Scientist: A phenylalanine near the target's N-terminus stands out, at the edge of a helical patch of hydrophobic and basic residues. The target is a TetR/AcrR family transcriptional regulator C-terminal domain-containing protein from Phascolarctobacterium faecium.

Its sequence is: MSQRFFKSNARILAMLLGQNGDPRFVHKMKNHIRKVLIQNLQLTTQQITPQLQLLIEFIINGHLQVLVYCYEHDSPLSPLDFWLKLRSFIDQPALLAAMTAKSDKSP

The starting minibinder, 91 residues long, is: SEEDDEDLTEEEREKRRMRLFKYAFNILGDEEDEDADEEERALAAKYKARIEALSKKYGVSREEVAELLVANDGNLDKLEKAVEREAAKQA

This is the structural model for those sequences.
């Protein structure tokens, strides 16, 4: 749902995040993105440690600021292609497991 | 007014598109803008009803209809034609 809408409107997103933007709406948008990300990772509130919260904030703000940078500098690189390539070097399941609280010790 | 689209500067059109994006985002997230005044809420409700009606009528997702709303600068007559064309492509 949100991925296609954001991709189709990347320029508007960059404007909202920039100097003539709307910081109150951006805050609301980040809250929505955070909620969707947690749901897609299938995490309960109890599993979200302080370290995971910081990782989530890093991911959200990193994606948005790379978008702004690429738009403002007329970058030839797609933000999506960049993130897919960067993600290929990260063992996401191991990282997530290290940062979530254990709610069940069963294997 | 937004009805006078052809007289708008490039900057005014971009601000309108930004405003439309915000409406569409809230609609797709089933969220309300707690700071919106009555006029803004009425306009958001109008767009929400139209997106839902066109989605149901043509079998095009709410997300795709909302994308087309922003792409057509909030013009509801152009929106229906664009949704119809999108439905034909998906058939």
């Amino acid at each position: 749902m949100s991925q296609r809408f954001f991709k189709s409107n990347a320029r508007i997103l960059a404007m909202l995040l920039g100097q003539n933007g709307d910081p109150r709406f951006v805050h609301k948008m980040k809250n929505h993105i955070r909620k969707v990300l947690i749901q897609n990772l299938q995490l309960t509130t109890q599993q979200i440690t302080p370290q995971l919260q910081l990782l989530i904030e890093f991911i959200i703000n990193g994606h948005l600021q790379v978008l702004v940078y690429c738009y403002e500098h007329d970058s030839p690189l797609s933000p999506l292609d960049f993130w897919l390539k960067l993600r290929s070097f990260i063992d996401q399941p191991a990282l997530l497991a290290a940062m979530t609280a254990k709610s069940d010790k069963s294997p | 007014s937004e009805e006078d689209d052809e007289d708008l500067t490039e900057e005014e059109r971009e601000k309108r598109r930004m405003r439309l994006f915000k409406y569409a985002f809230n609609i797709l997230g089933d969220e309300e803008d707690e700071d919106a005044d009555e006029e803004e809420r009425a306009l958001a409700a109008k767009y929400k009803a139209r997106i839902e009606a066109l989605s149901k009528k043509y079998g095009v997702s709410r997300e795709e209809v909302a994308e087309l709303l922003v792409a057509n600068d909030g013009n509801l007559d152009k929106l229906e034609k664009a949704v119809e064309r999108e439905a034909a492509k998906q058939a």

Colleague: All the structures and binding outcomes here are computed, and none has been measured. Each variant is built on the best design so far, the incumbent, and compared with it.

Scientist: In the binder's first helix, F21 nestles among target F5, F6, N9, I12, L13, L16 and F25, while L28 rests on F5. Would F21->K + L28->E make a stronger or weaker candidate?

Colleague: Much weaker, the predictions suggest. No reliable complex emerges. Both changes put charges against hydrophobic surface, which is probably costly, though their effects can't be separated.

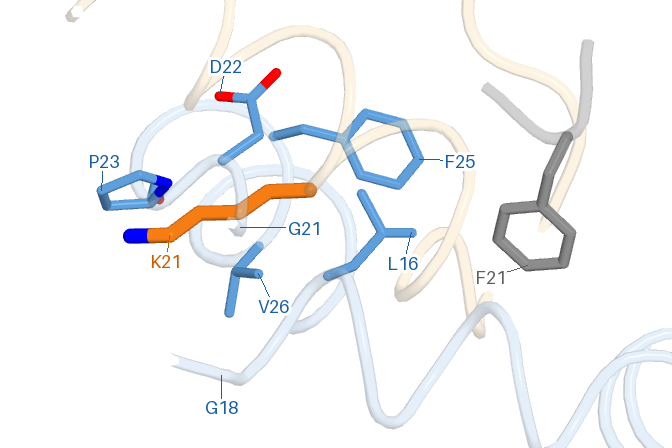
F21->K laid onto the earlier pose near target L16, D22 and F25, with the old side chain gray, the new one orange and target residues blue. Each close-up shows one of several predicted models, with close polar atoms joined by dashes; a bond that most other predictions lack is treated as absent in the text.

Scientist: Binder A24 also touches target F5, while A44, in the second helix, has no lasting contact. True or false: with F21->K + A24->L + A44->V, predicted binding falls below the incumbent's.

Colleague: True, by a wide margin, and the placement is again uncertain. The shared lysine is the natural suspect, although leucine might also crowd F5.

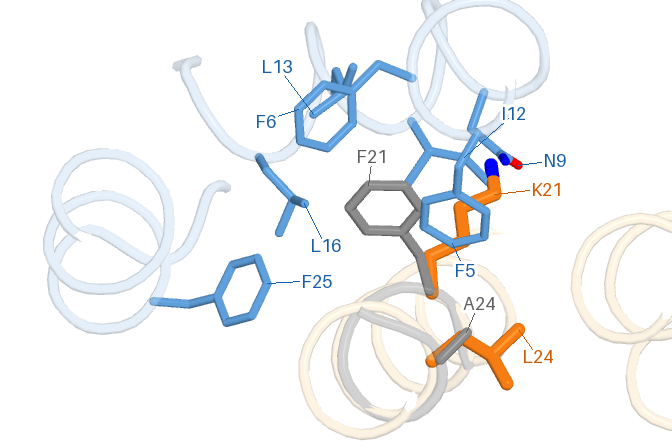
F21->K + A24->L laid onto the earlier pose, beside target F5, F6, I12, L13 and L16.

Scientist: Binder K22 lies along target L16 and F25 and forms a salt bridge with D22. Does K22->M improve predicted binding?

Colleague: No, predicted binding is far worse, with no dependable pose. Methionine keeps a long hydrophobic chain but cannot pair with D22, so the charge seems to matter.

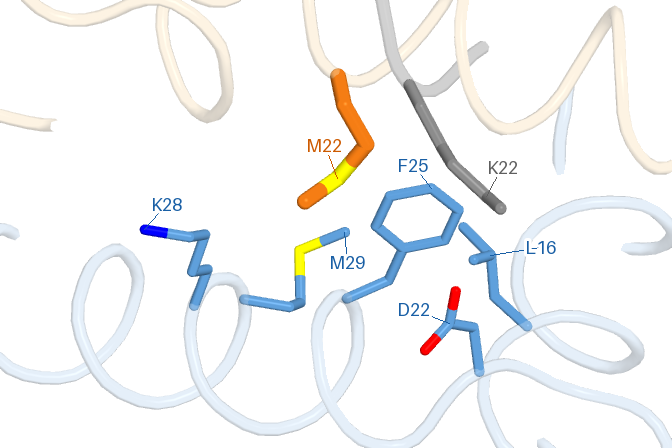
K22->M with target L16, D22 and F25.

Scientist: Would weaker binding be predicted for F21->E alone, replacing the ring in that hydrophobic patch?

Colleague: Yes, much weaker binding is predicted, and the binder finds no convincing position. A carboxylate there would likely shed water without gaining a compensating partner.

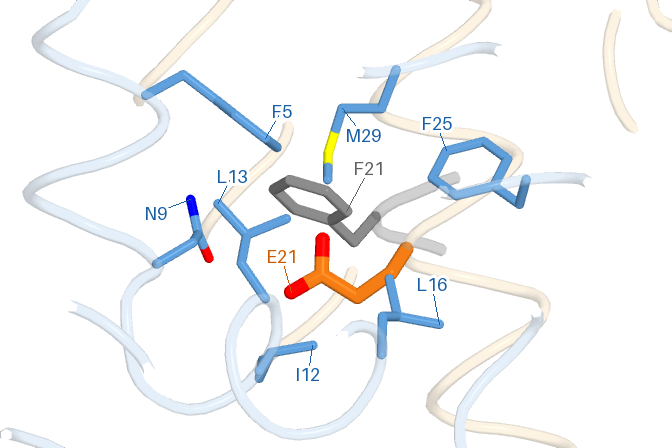
F21->E with target F5, I12, L13, L16 and F25.

Scientist: Binder E14 pairs with target R11 and touches M15, while loop residue D33 grazes target K28. How would you categorise E14->Q + D33->Y?

Colleague: As affinity-neutral in the predictions, so the starting design stays. Q14 keeps M15 but loses the salt bridge, and Y33 makes no stable contact. The R11 pairing looks dispensable.

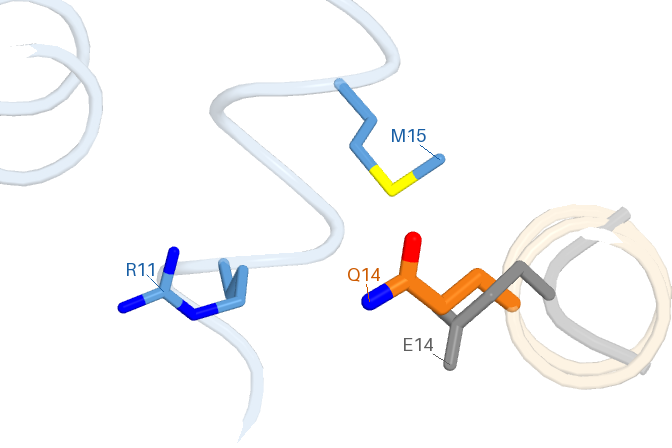
E14->Q with target R11 and M15.

Scientist: The binder's own F25 sits against target F6, F25, M29 and H32. With E14 by R11 and M15, and A24 by F5, is E14->V + A24->V + F25->H stronger or weaker?

Colleague: Far weaker, it seems, as no trustworthy complex is predicted. Histidine may be too polar for that surface, and the valines may destabilise the helix. No single change can be blamed.

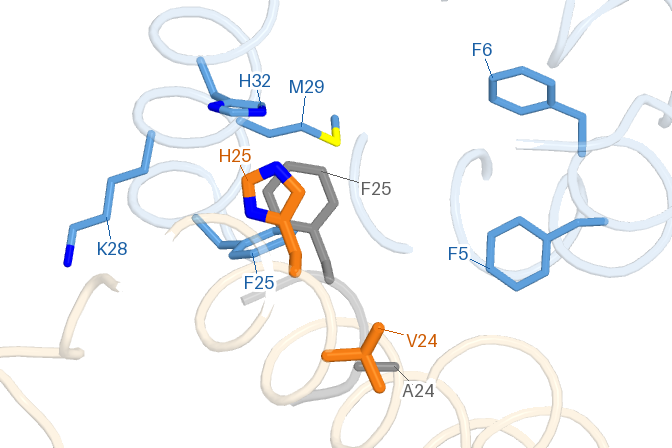
F25->H + A24->V with target F5, F6, F25, M29 and H32.

Scientist: Binder G29 just brushes target H32. E67, in the third helix, forms a salt bridge with R4 and a hydrogen bond with S8. True or false: G29->S + E67->S is expected to bind less well than the incumbent.

Colleague: False; it is predicted to bind better and becomes the incumbent. S29 now rests against H32, while S67 only skims F5, S8 and N9. Binder L28 gains target M1, and E63 loses its packing against F5. The closer fit at H32 may help, but either change could be responsible, and the R4 bridge from position 67 appears expendable.

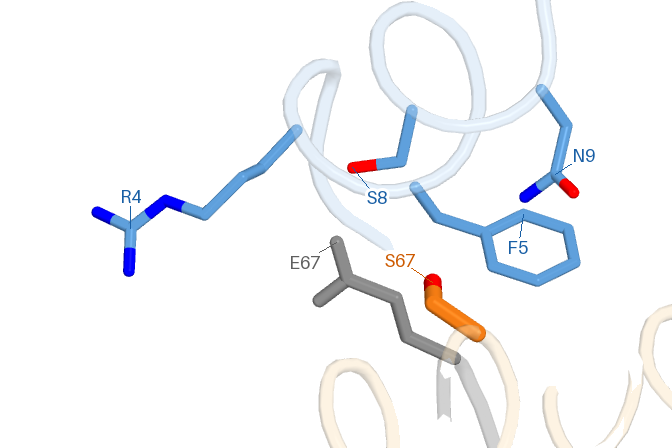
E67->S with target R4, F5, S8 and N9.

Scientist: Also in the third helix, binder V70 makes only glancing contact with target N9 and I12. Does V70->I improve modelled binding?

Colleague: Yes, according to the prediction, and it is carried forward. I70 reaches target F5, so the extra carbon plausibly fills a gap beside the ring. Binder S67 gains a hydrogen bond to N9 and K22 settles against L16, while N26 and E31 lose contacts with target K28.

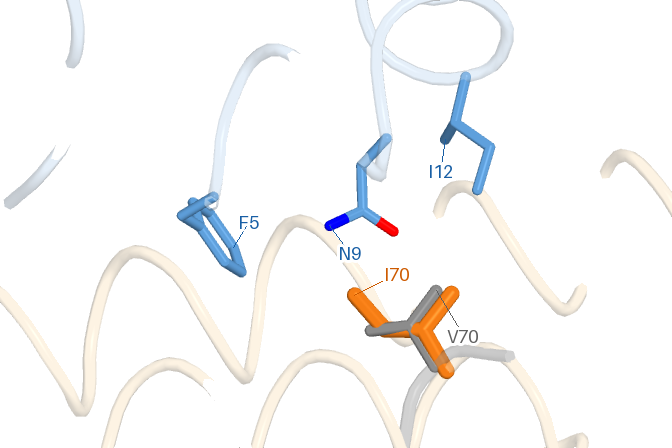
V70->I with target F5, N9 and I12.

Scientist: Binder M18 spans target I12, M15 and L16, L28 touches M1 and F5, and E32 has a backbone hydrogen bond with K28. Would weaker binding be expected from M18->L + L28->F + E32->D?

Colleague: Yes, a large drop is predicted. L18 keeps only L16, F28 keeps only F5, and D32 hardly reaches K28. Binder F21 also loses L13, K22 loses L16, and S29 loses a hydrogen bond to H32. The first helix seems to fit less snugly, perhaps partly because leucine lacks methionine's reach.

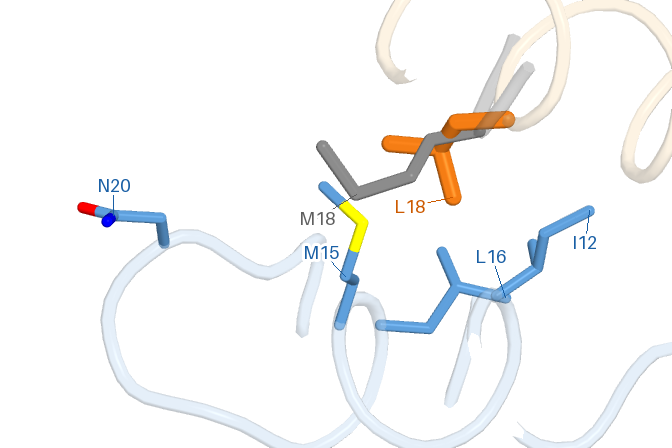
M18->L with target I12, M15 and L16.

Scientist: Back to binder D33, with its faint contact to target K28. Is D33->K predicted to be affinity-enhancing, affinity-reducing or affinity-neutral?

Colleague: Strongly affinity-reducing, as modelled. K33 lies near the like charge of target R24, and the pose shifts. New hydrogen bonds form, but binder F21 loses target F6 and F25, and E14 loses M15. Since uncharged tyrosine is tolerated here in an earlier variant, repulsion is a likelier cause than losing the aspartate.

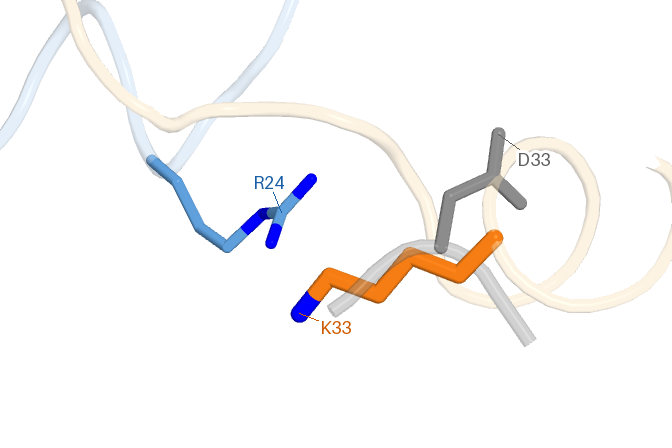
D33->K near target R24, with the old binder laid onto the new pose.

Scientist: Binder A88, in the fourth helix, makes no consistent contact with the target. Would A88->K be stronger or weaker?

Colleague: Neither; it looks equivalent in the prediction, so the incumbent stands. The lysine also stays clear of the target, which probably explains why its charge is harmless.

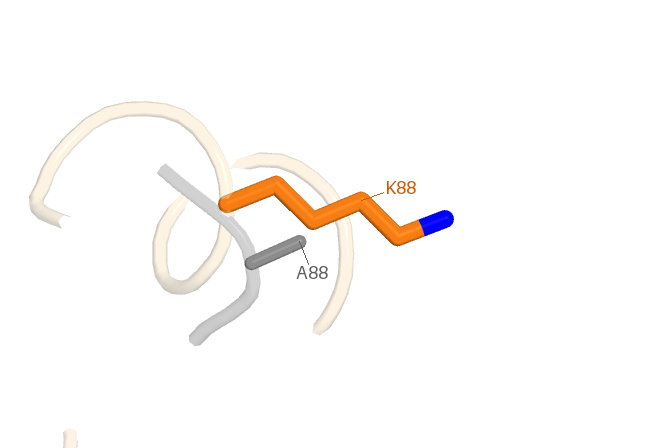
A88->K, with no target residue close enough to be drawn.

Scientist: Binder F21 still covers the hydrophobic patch, and I70 leans on target F5. True or false: F21->L + I70->L is expected to bind less well than the incumbent.

Colleague: True, weaker binding is predicted. L21 keeps target I12, L13, L16 and F25 but loses F5, F6 and N9. L70 touches F5 and N9, and S67 loses its hydrogen bond to N9. Binder N26 and E31 regain target K28, apparently without making up the difference. The missing ring is a plausible cause, though position 70 may contribute.

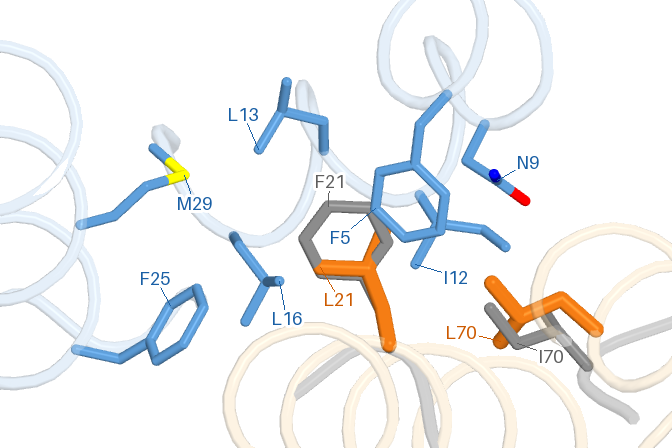
F21->L + I70->L with target F5, N9, I12, L13, L16 and F25.

Scientist: Binder A44 sits away from the interface. Does A44->R improve predicted binding?

Colleague: No, the computed effect is roughly neutral, and it isn't kept. R44 finds no lasting partner on the target. Binder E32 loses its backbone hydrogen bond with target K28, seemingly at little cost.

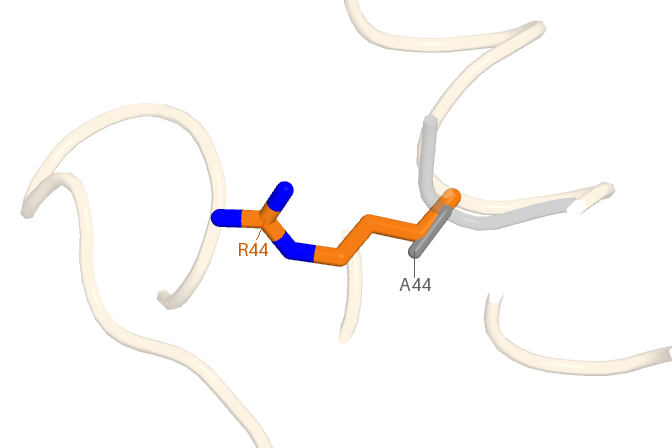
A44->R, with no target residue near enough to be shown.

Scientist: In the binder's loop, D35 forms a salt bridge with target R24. Would weaker binding be predicted for D35->H?

Colleague: No, comparable binding is expected, and the incumbent remains. H35 lies against R24, binder N26 and E31 pick up K28, and S29 loses its hydrogen bond to H32. These exchanges may balance out, or the salt bridge may simply contribute little.

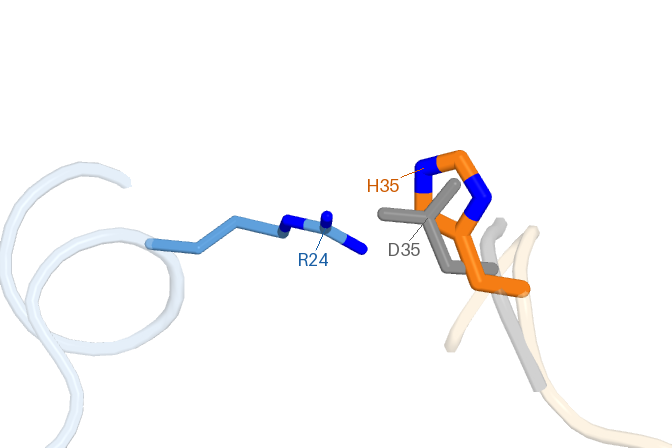
D35->H with target R24.

Scientist: Binder E14 now touches just target M15, and R17 touches I12. E63, in the third helix, contacts M1 and hydrogen-bonds to the backbone of S2. How would you categorise E14->K + R17->K + E63->A?

Colleague: As affinity-enhancing in the predictions, and all three changes are adopted. K14 and K17 keep M15 and I12, while A63 gives up M1 and S2 and only grazes F5. The contacts don't explain the gain, and none of the changes is tested alone.

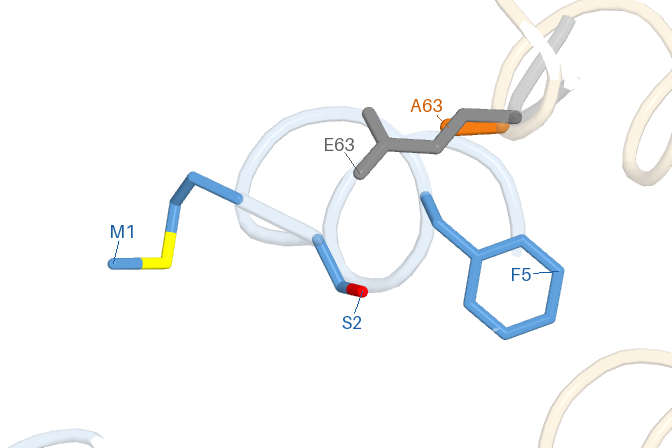
E63->A with target M1, S2 and F5.

Scientist: Binder F21 still reaches from target F5 and F6 across to L16 and F25. Would F21->I be stronger or weaker?

Colleague: Much weaker, the modelling suggests. I21 keeps target F5, N9, I12 and L13 but loses F6, L16 and F25. The binder's F25 also loses F6, despite a new salt bridge elsewhere between binder E86 and target R4. Hydrophobicity alone seems insufficient: like leucine, isoleucine covers only part of the surface that the broad, flat ring spans.

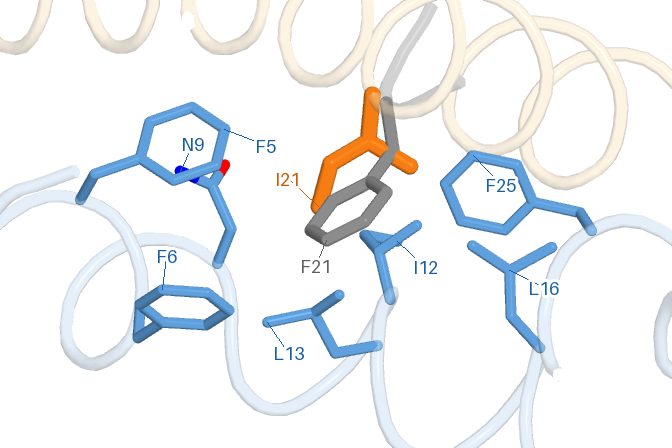
F21->I with target F5, F6, N9, I12, L13, L16 and F25.

Scientist: Which design comes out best overall?

Colleague: The one carrying E14->K + R17->K + G29->S + E63->A + E67->S + V70->I. It is predicted to bind far better than the start, with a confidently modelled interface.

Its sequence is: SEEDDEDLTEEERKKRKMRLFKYAFNILSDEEDEDADEEERALAAKYKARIEALSKKYGVSRAEVASLLIANDGNLDKLEKAVEREAAKQA

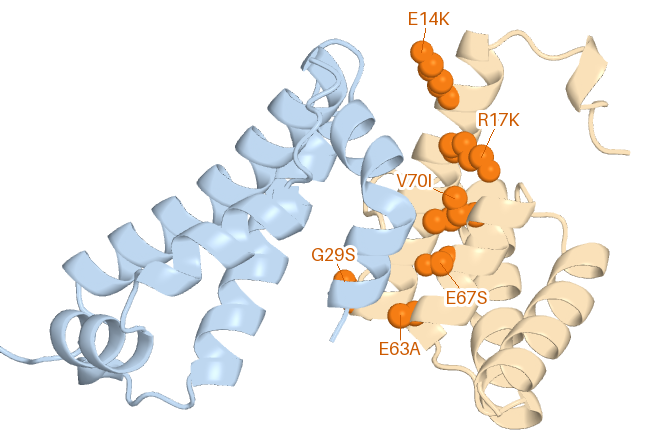
The final complex, with the target pale blue, the binder pale orange and side chains that differ from the start as orange spheres.

Scientist: So what does this target want from a binder?

Colleague: The predictions favor a phenylalanine at binder position 21, spanning the patch from target F5 to F25, and a lysine at 22, paired with target D22. Every variant replacing either fares worse. Isoleucine at 70 is favored over valine, joining binder A24 and L28 around target F5. Binder M18, against target M15 and L16, and binder F25, against target F6, F25, M29 and H32, look worth keeping, though both are changed only in combinations.

At the rim, the favored design has serines at 29 and 67, hydrogen-bonding to target H32 and N9, alanine at 63, and lysines at 14 and 17, with their individual contributions unresolved. Salt bridges to target R4, R11 and R24 appear optional, and binder positions 44 and 88 tolerate a positive charge. The predictions argue against charged or smaller aliphatic side chains at 21, losing the charge at 22, and putting a positive charge at 33, near target R24.